Editing a minibinder against a class II aldolase

The target was a class II aldolase from Chloroflexota.

Target sequence: MGKWDDERQELLEAILAVDSLGLVSGASGNLSMRLEQKDSYGSILITPSQIPYSTIQISDLMVVNLHGDILEGQLTLSTETPMHLALYKHSSHIKAVVHTHSIYASALAVSGVELPPIVDELVVSVGGGVRVSEYAMPGSNELAENVCNSLEDRKAVLIRNHGLIGVGRSLSEAVNVCQLVERACQIYAIANSLGNVNVLSDDIVEMERRLFLGNLQ

Starting binder sequence: RRRRDDDDDDSDIADAYTANYYRNQRRLRAAIPLLYKAYKGGDFDDDALRALVRLFDSDDDDDDDFRRRRR

Computed backbone of the complex, before any changes:
């Protein structure tokens, strides 16, 4: 079919996994991955707008350059494409972006409550707690900027009144980040209802964050 | 439970992602105590950290094998 058939299959498998794991519902959320190219222009493979994930085919996936031009695909781009593009421009280490609307992450995002570093895995895998970006209109360039600003060098960010972004060096890592953050948000919500949340000390976070940063090397 | 009327390739894919997630969690759980031991022992440095990360977090090769096997 196209020269990206292996990548299309990889993205399709991640889409089906995210849907089956309950991290998205119906056509909500979106996933993308960087396509490695020889020229100076990069491109991404991204989910189209408003196609139920249970029915999506590899031919439905779209190729977009970092300027937003459609290179392959006949369907409508996700309105959140500017956010994905901004994330790839934000760091060359980002090879995959997964945007979910999972329940507990969304609960913190709607509440404007940042996820503190409550479990060791969150610090080692994500780089610390998970921040909440400043509000902006969905689909806007301002939202894309706010998401990148709150992400910094970490692998997850909550989008205020919206959902979760997980990023990684692969689709597998980005999905794992979303699974981890969703579980940690659930733990946090339950611990709050029990009346006490013990946050990891600054010294422990600093040590474990060195492991996170070392893995980036 | 020998018969299935429908193709469950989607379920197999989700199972593979779940297995990969728990494998990564087990690797992290094993690495953190070793990090603490090295840190408290006073021998911890950036080279030791880098070696420890490589030993317990070689996800690139695992991700390639995971992706190739896919189903």
């Amino acid at each position: 079919m196209g020269k990206w058939d292996d990548e299309r299959q990889e993205l399709l498998e991640a889409i089906l996994a995210v849907d089956s794991l309950g991290l998205v519902s119906g056509a909500s959320g979106n996933l993308s991955m960087r396509l490695e190219q020889k020229d100076s222009y990069g491109s991404i493979l991204i989910t189209p707008s408003q196609i139920p994930y249970s029915t999506i085919q590899i031919s439905d996936l779209m190729v977009v350059n970092l300027h937003g031009d459609i290179l392959e695909g006949q369907l409508t781009l996700s309105t959140e494409t500017p956010m994905h593009l901004a994330l790839y421009k934000h760091s060359s280490h980002i090879k995959a972006v997964v945007h979910t609307h999972s329940i507990y992450a969304s609960a913190l995002a709607v509440s404007g409550v940042e996820l503190p570093p409550i479990v060791d895995e969150l610090v080692v895998s994500v780089g610390g707690g998970v921040r909440v970006s400043e509000y902006a209109m969905p689909g806007s360039n301002e939202l894309a900027e706010n998401v990148c600003n709150s992400l910094e060098d970490r692998k997850a960010v909550l989008i205020r009144n919206h959902g979760l972004i997980g990023v990684g060096r692969s689709l597998s890592e980005a999905v794992n980040v979303c699974q981890l953050v969703e579980r940690a948000c659930q733990i946090y919500a339950i611990a709050n209802s029990l009346g006490n949340v013990n946050v990891l000390s600054d010294d422990i976070v600093e040590m474990e964050r060195r492991l996170f940063l070392g893995n980036l090397q | 439970r020998r018969r299935r009327d429908d193709d469950d390739d989607d379920s197999d894919i989700a199972d593979a992602y779940t297995a990969n997630y728990y494998r990564n969690q087990r690797r992290l759980r094993a690495a953190i105590p070793l990090l603490y031991k090295a840190y408290k022992g006073g021998d911890f440095d950036d080279d030791a950290l880098r070696a420890l990360v490589r030993l317990f977090d070689s996800d690139d090769d695992d991700d390639d094998d995971f992706r190739r096997r896919r189903r």

All structures and binding effects described here were predicted by a model, and none was measured experimentally.

Trial 1. The edits I13→M, A14→N and L49→H together gave a far poorer predicted binder than the starting design, which remained the current lead. In binder helix 1, I13 had rested against target E13 and A17, and A14 had grazed target A17, S20 and L21. In helix 2, L49 had lain against target R210 and L211. The variant could not be placed reliably. Crowding or added polarity at these largely nonpolar contacts may have been responsible, but no single edit could be blamed.

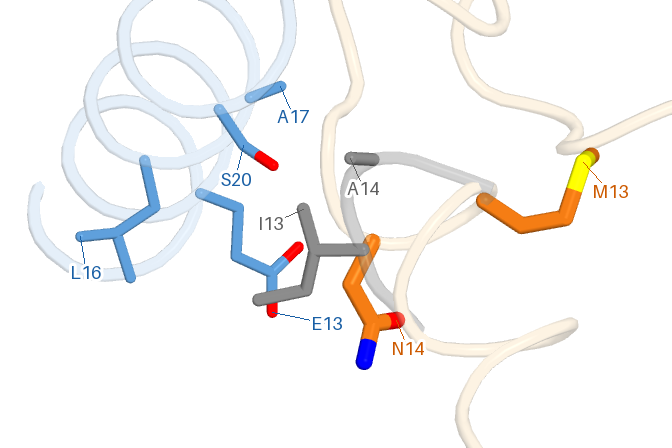
I13→M and A14→N overlaid on the earlier design's pose near target E13, L16, A17 and S20, with old side chains gray, new ones orange and target residues blue. Here and below, any dashes link polar atoms that lie close in one sampled model; only those that persist from model to model count as bonds in the text.

Trial 2. With N20→W alone, the design came out far behind in the prediction and was dropped. The asparagine, in helix 1, had made a hydrogen bond to target S172, whereas the tryptophan variant had no dependable binding position. The bulky indole probably could neither fit the site nor reproduce that bond.

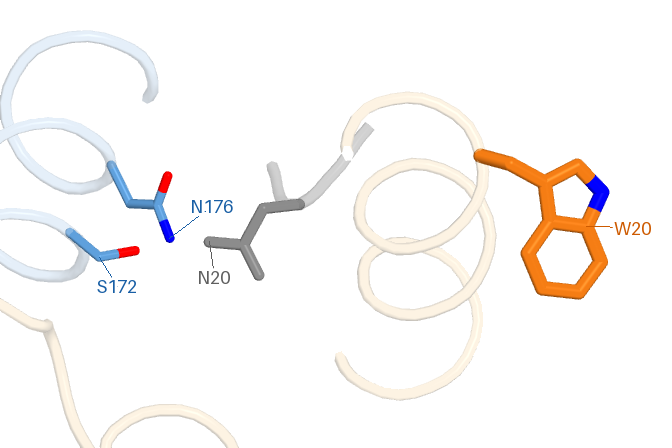
N20→W overlaid on the earlier design's pose, beside target S172 and N176.

Trial 3. The F56→I variant was predicted to bind more tightly and became the current lead. The phenylalanine in helix 2 had made no consistent contact with the target, but isoleucine settled against target L211 and N215. Both side chains are hydrophobic, so the gain likely came from shape, with the compact, branched one fitting where the flat ring had not.

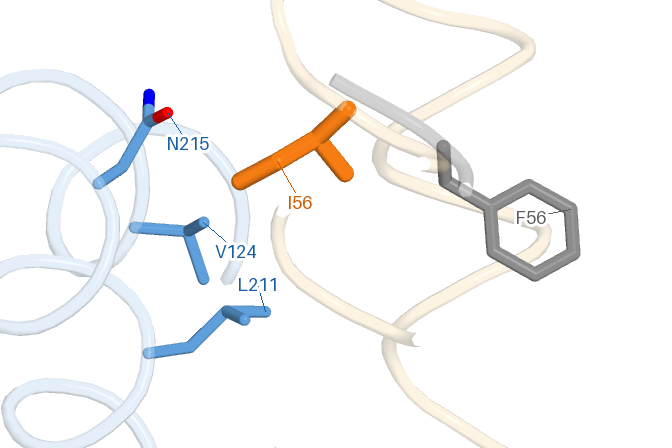
F56→I with target V124, L211 and N215.

Trial 4. F44→S made the design less likely to bind, by the model, and was not kept. From its binder loop, the phenylalanine had leaned on target R210, while serine found no lasting partner. Binder D45 picked up a salt bridge to R210, but binder L35 lost target L211 and binder V53 lost target N215. The new charge pair apparently did not make up for the lost packing.

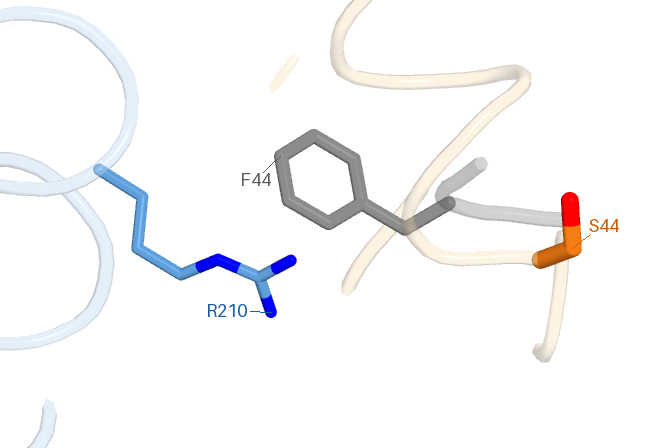
F44→S beside target R210.

Trial 5. The combination of A31→M, Y39→L and R70→Y was inferior by the score and was set aside. Each new side chain found a contact. In helix 1, M31 reached target L211, and L39 kept target M207 while adding R210. In helix 3, Y70 met target E10, where the arginine had only brushed E13. However, binder F44, L49 and V53 lost their contacts with target R210, L211 and G214, respectively. The new packing may have displaced more useful packing nearby.

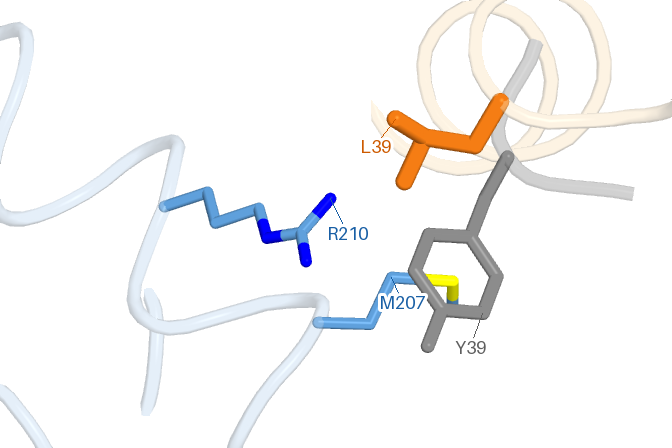
Y39→L with target M207 and R210.

Trial 6. A variant carrying L28→E, Y36→F and F66→H was predicted to bind far more weakly, so the current lead stood. In helix 1, L28 had sat against target E121 and V124, and Y36 against target M207. F66, in helix 3, had just reached target S172. No trustworthy complex emerged for the variant. A carboxylate placed beside target E121 was a plausible cause, although that edit was never tested alone.

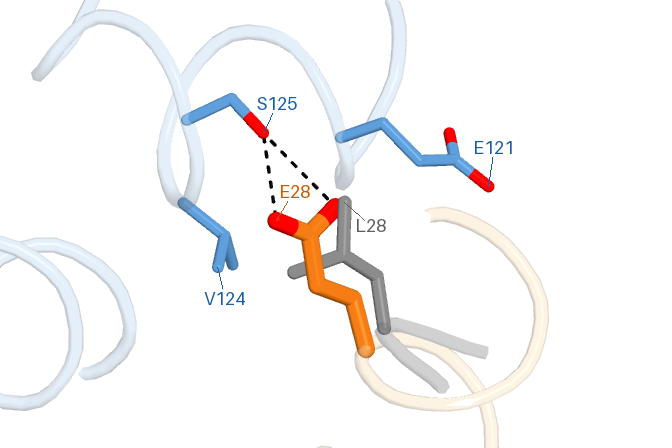
L28→E near target E121, V124 and S125.

Trial 7. Y21→D came out behind in the prediction and was discarded. The tyrosine in helix 1 had spread across target N176, Q179 and L180. Aspartate kept Q179, hydrogen-bonded to N176 and formed a salt bridge with target R183, and binder N24 also bonded to N176. Yet the L180 contact disappeared, as did those of binder A14 with target L21 and binder Q25 with target E121. The ring's broad coverage seemed to be worth more than the added polar bonds.

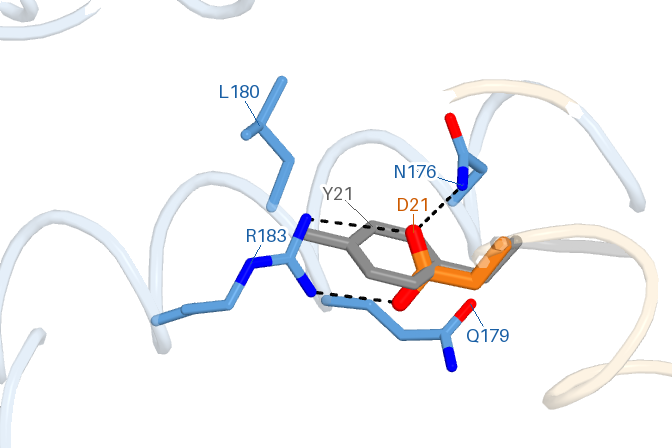
Y21→D among target N176, Q179, L180 and R183.

Trial 8. Y39→A left predicted binding about the same, and the current lead kept its tyrosine. Alanine still touched target M207 from helix 1, as tyrosine had, which suggested that the useful contact lay close to the backbone and that the ring added little.

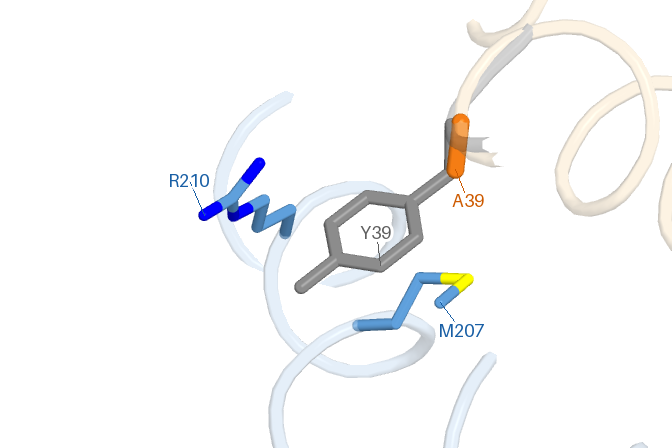
Y39→A with target M207 and R210.

Trial 9. Y36→H produced a better predicted binder and was carried forward alongside I56. Histidine preserved the tyrosine's contact with target M207 and added a hydrogen bond to target E208. The smaller ring presumably put a nitrogen donor at a suitable distance from the carboxylate, gaining a polar bond without giving up the packing.

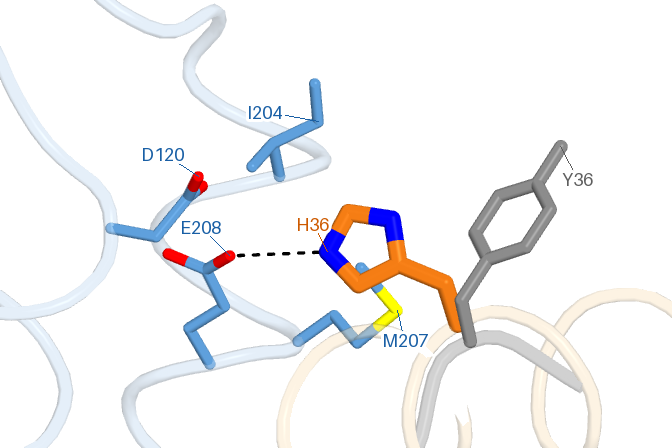
Y36→H with target D120, I204, M207 and E208.

Trial 10. Together, R2→K, Y21→H and L35→Y were far inferior by the score, and none was retained. Near the binder's N terminus, K2 lost the arginine's faint contact with target Q57. H21 kept target Q179 and L180 and added hydrogen bonds to N176 and R183. In helix 1, Y35 kept target M207 and L211 and bonded to the M207 backbone, but lost the leucine's contact with E208. Binder I56 also came away from target N215. These modest losses did not readily explain so large a drop.

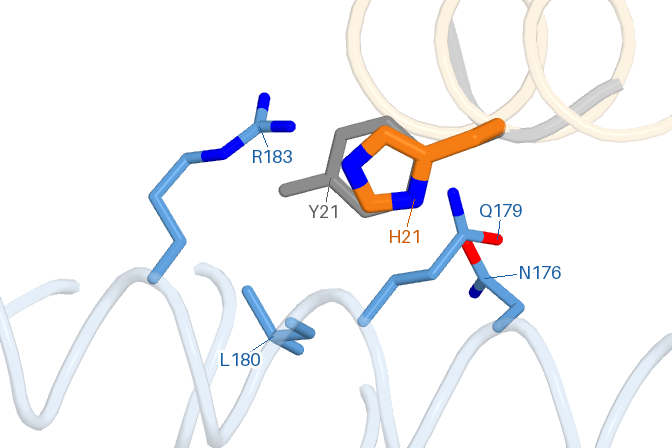
Y21→H among target N176, Q179, L180 and R183.

Trial 11. The L49→V variant was predicted to bind more weakly and did not replace the current lead. Leucine had reached target L211, whereas the shorter valine lay against target R210. Elsewhere, binder Y21 gained target N176, binder F44 gained target M207, and binder D46 formed a salt bridge with R210. In this background, losing the contact between the two leucines may have outweighed those additions.

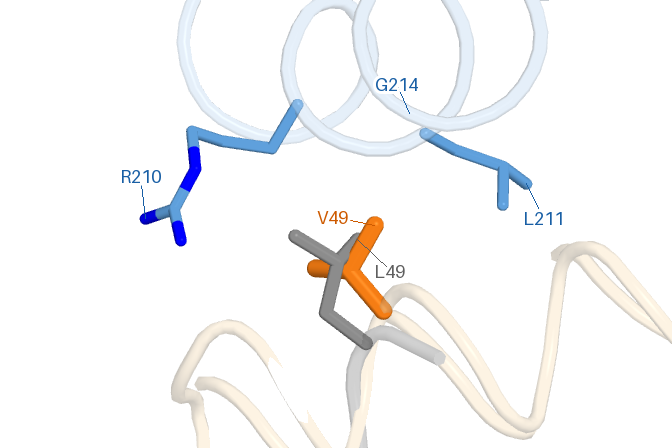
L49→V near target R210, L211 and G214.

Trial 12. With Q25→M, R67→Y and R70→N, the design came out about level in the prediction, and the current lead was unchanged. In helix 1, methionine rested on target E121, where glutamine had only skimmed E121 and L180, and binder Y21 gained target N176. Binder positions 67 and 70, in helix 3, had no persistent target contact before or after. The extra packing brought no evident benefit.

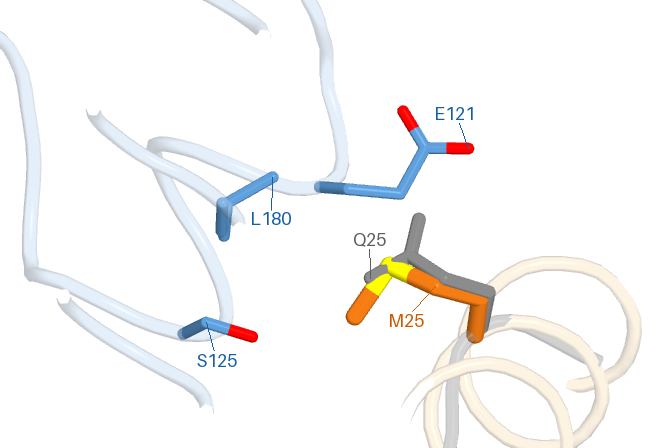
Q25→M near target E121, S125 and L180.

Trial 13. R2→H, D10→N and R29→P made the design far less likely to bind, by the model, and were rejected. Binder R2 had made only glancing contact with target Q57, as had binder D10 with target L16 and S20, but binder R29 had formed a salt bridge with target E121. The variant's placement was too uncertain to interpret. Proline was the likeliest culprit, since it would remove that charge and could distort helix 1, but its effect was not isolated.

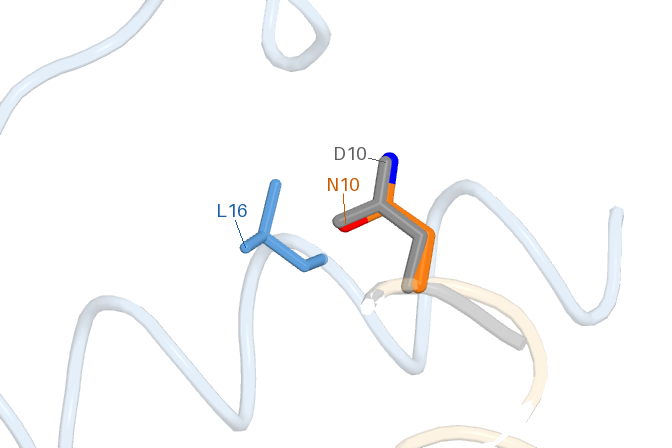
D10→N beside target L16.

Trial 14. The variant with F44→L, L49→V and D57→N came out ahead in the prediction and became the current lead. L44 stayed against target R210 and added a hydrogen bond to it through its own backbone. In helix 2, N57 hydrogen-bonded to target R169 and N215, where aspartate had scarcely reached N215. V49 traded the leucine's packing against target L211 for light contacts with R210, L211 and G214, and binder H36 gained target I204. Because L49→V alone had been unfavorable, the benefit probably came from one or both of its companions, or from the combination.

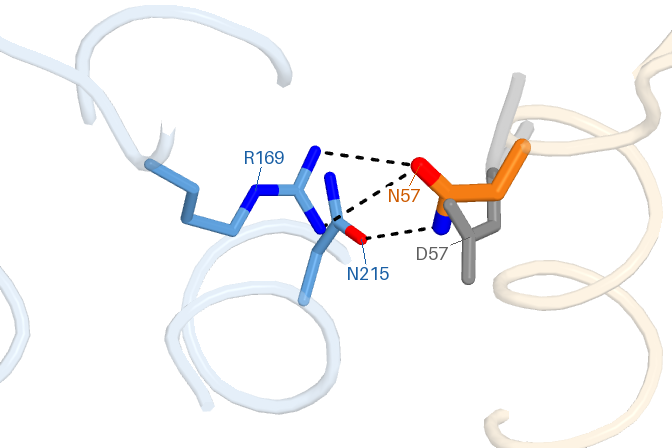
D57→N with target R169 and N215.

Trial 15. R23→A made no appreciable difference to predicted binding and was not adopted. Neither side chain engaged the target consistently, as would be expected for a position on helix 1 lying outside the interface.

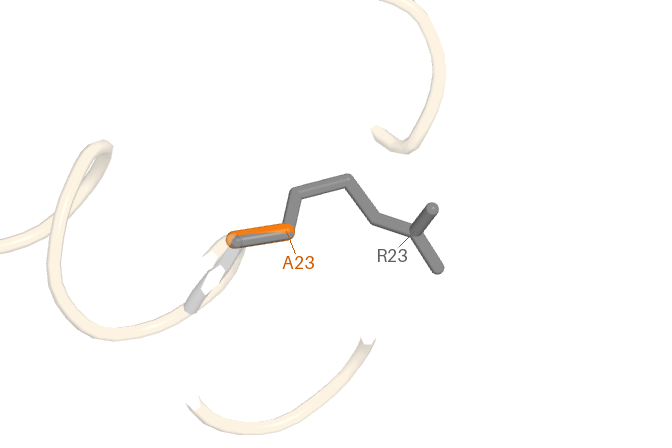
R23→A, with no target residue near enough to be drawn.

Trial 16. D9→T, N20→W and Y39→F gave a far poorer predicted binder than the current lead and were dropped. Binder D9 had had no regular partner, N20 had bonded to target S172, and Y39 had touched target M207. The model found no convincing arrangement for the variant. N20→W had done similar damage alone in trial 2, making it the most probable cause.

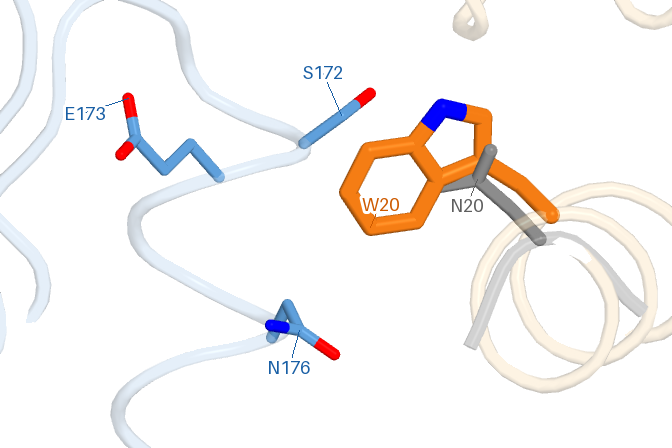
N20→W near target S172, E173 and N176.

The best design overall came from trial 14. It carried Y36→H, F44→L, L49→V, F56→I and D57→N, had a confidently modelled interface, and was a far better predicted binder than the starting design.

Final binder sequence: RRRRDDDDDDSDIADAYTANYYRNQRRLRAAIPLLHKAYKGGDLDDDAVRALVRLINSDDDDDDDFRRRRR

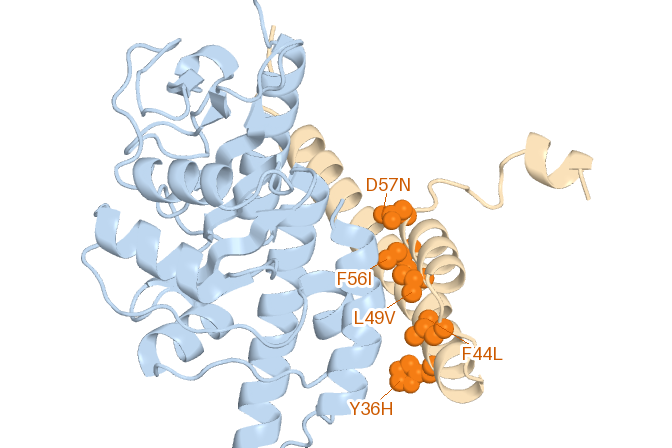
The whole final complex, with the target pale blue, the binder pale orange and side chains that differ from the start shown as orange spheres.

Against this target, the predictions favored a largely hydrophobic face along binder helix 1. I13 and Y17 covered the patch around target A17, Y21 spanned target N176, Q179, L180 and R183, L28 and I32 met target E121 and V124, and L35 lay against target M207, E208 and L211. Two polar side chains suited this face: a small amide at binder position 20 for target S172, and histidine at 36 for target E208. Position 39 needed no more than alanine.

Beyond that helix, the predictions favored a nonpolar loop residue at binder position 44 against target R210, and aliphatic side chains at 52, 53 and 56 over target L211, G214 and N215. Asparagine at 57 bridged target R169 and N215, although its separate contribution was unknown. The predictions disfavored tryptophan at binder position 20, aspartate at 21, serine at 44 and shortening L49 on its own. Less certainly, they argued against an acid at 28 or a proline within helix 1. Added polar bonds tended to accompany better predicted binding where the surrounding packing largely survived.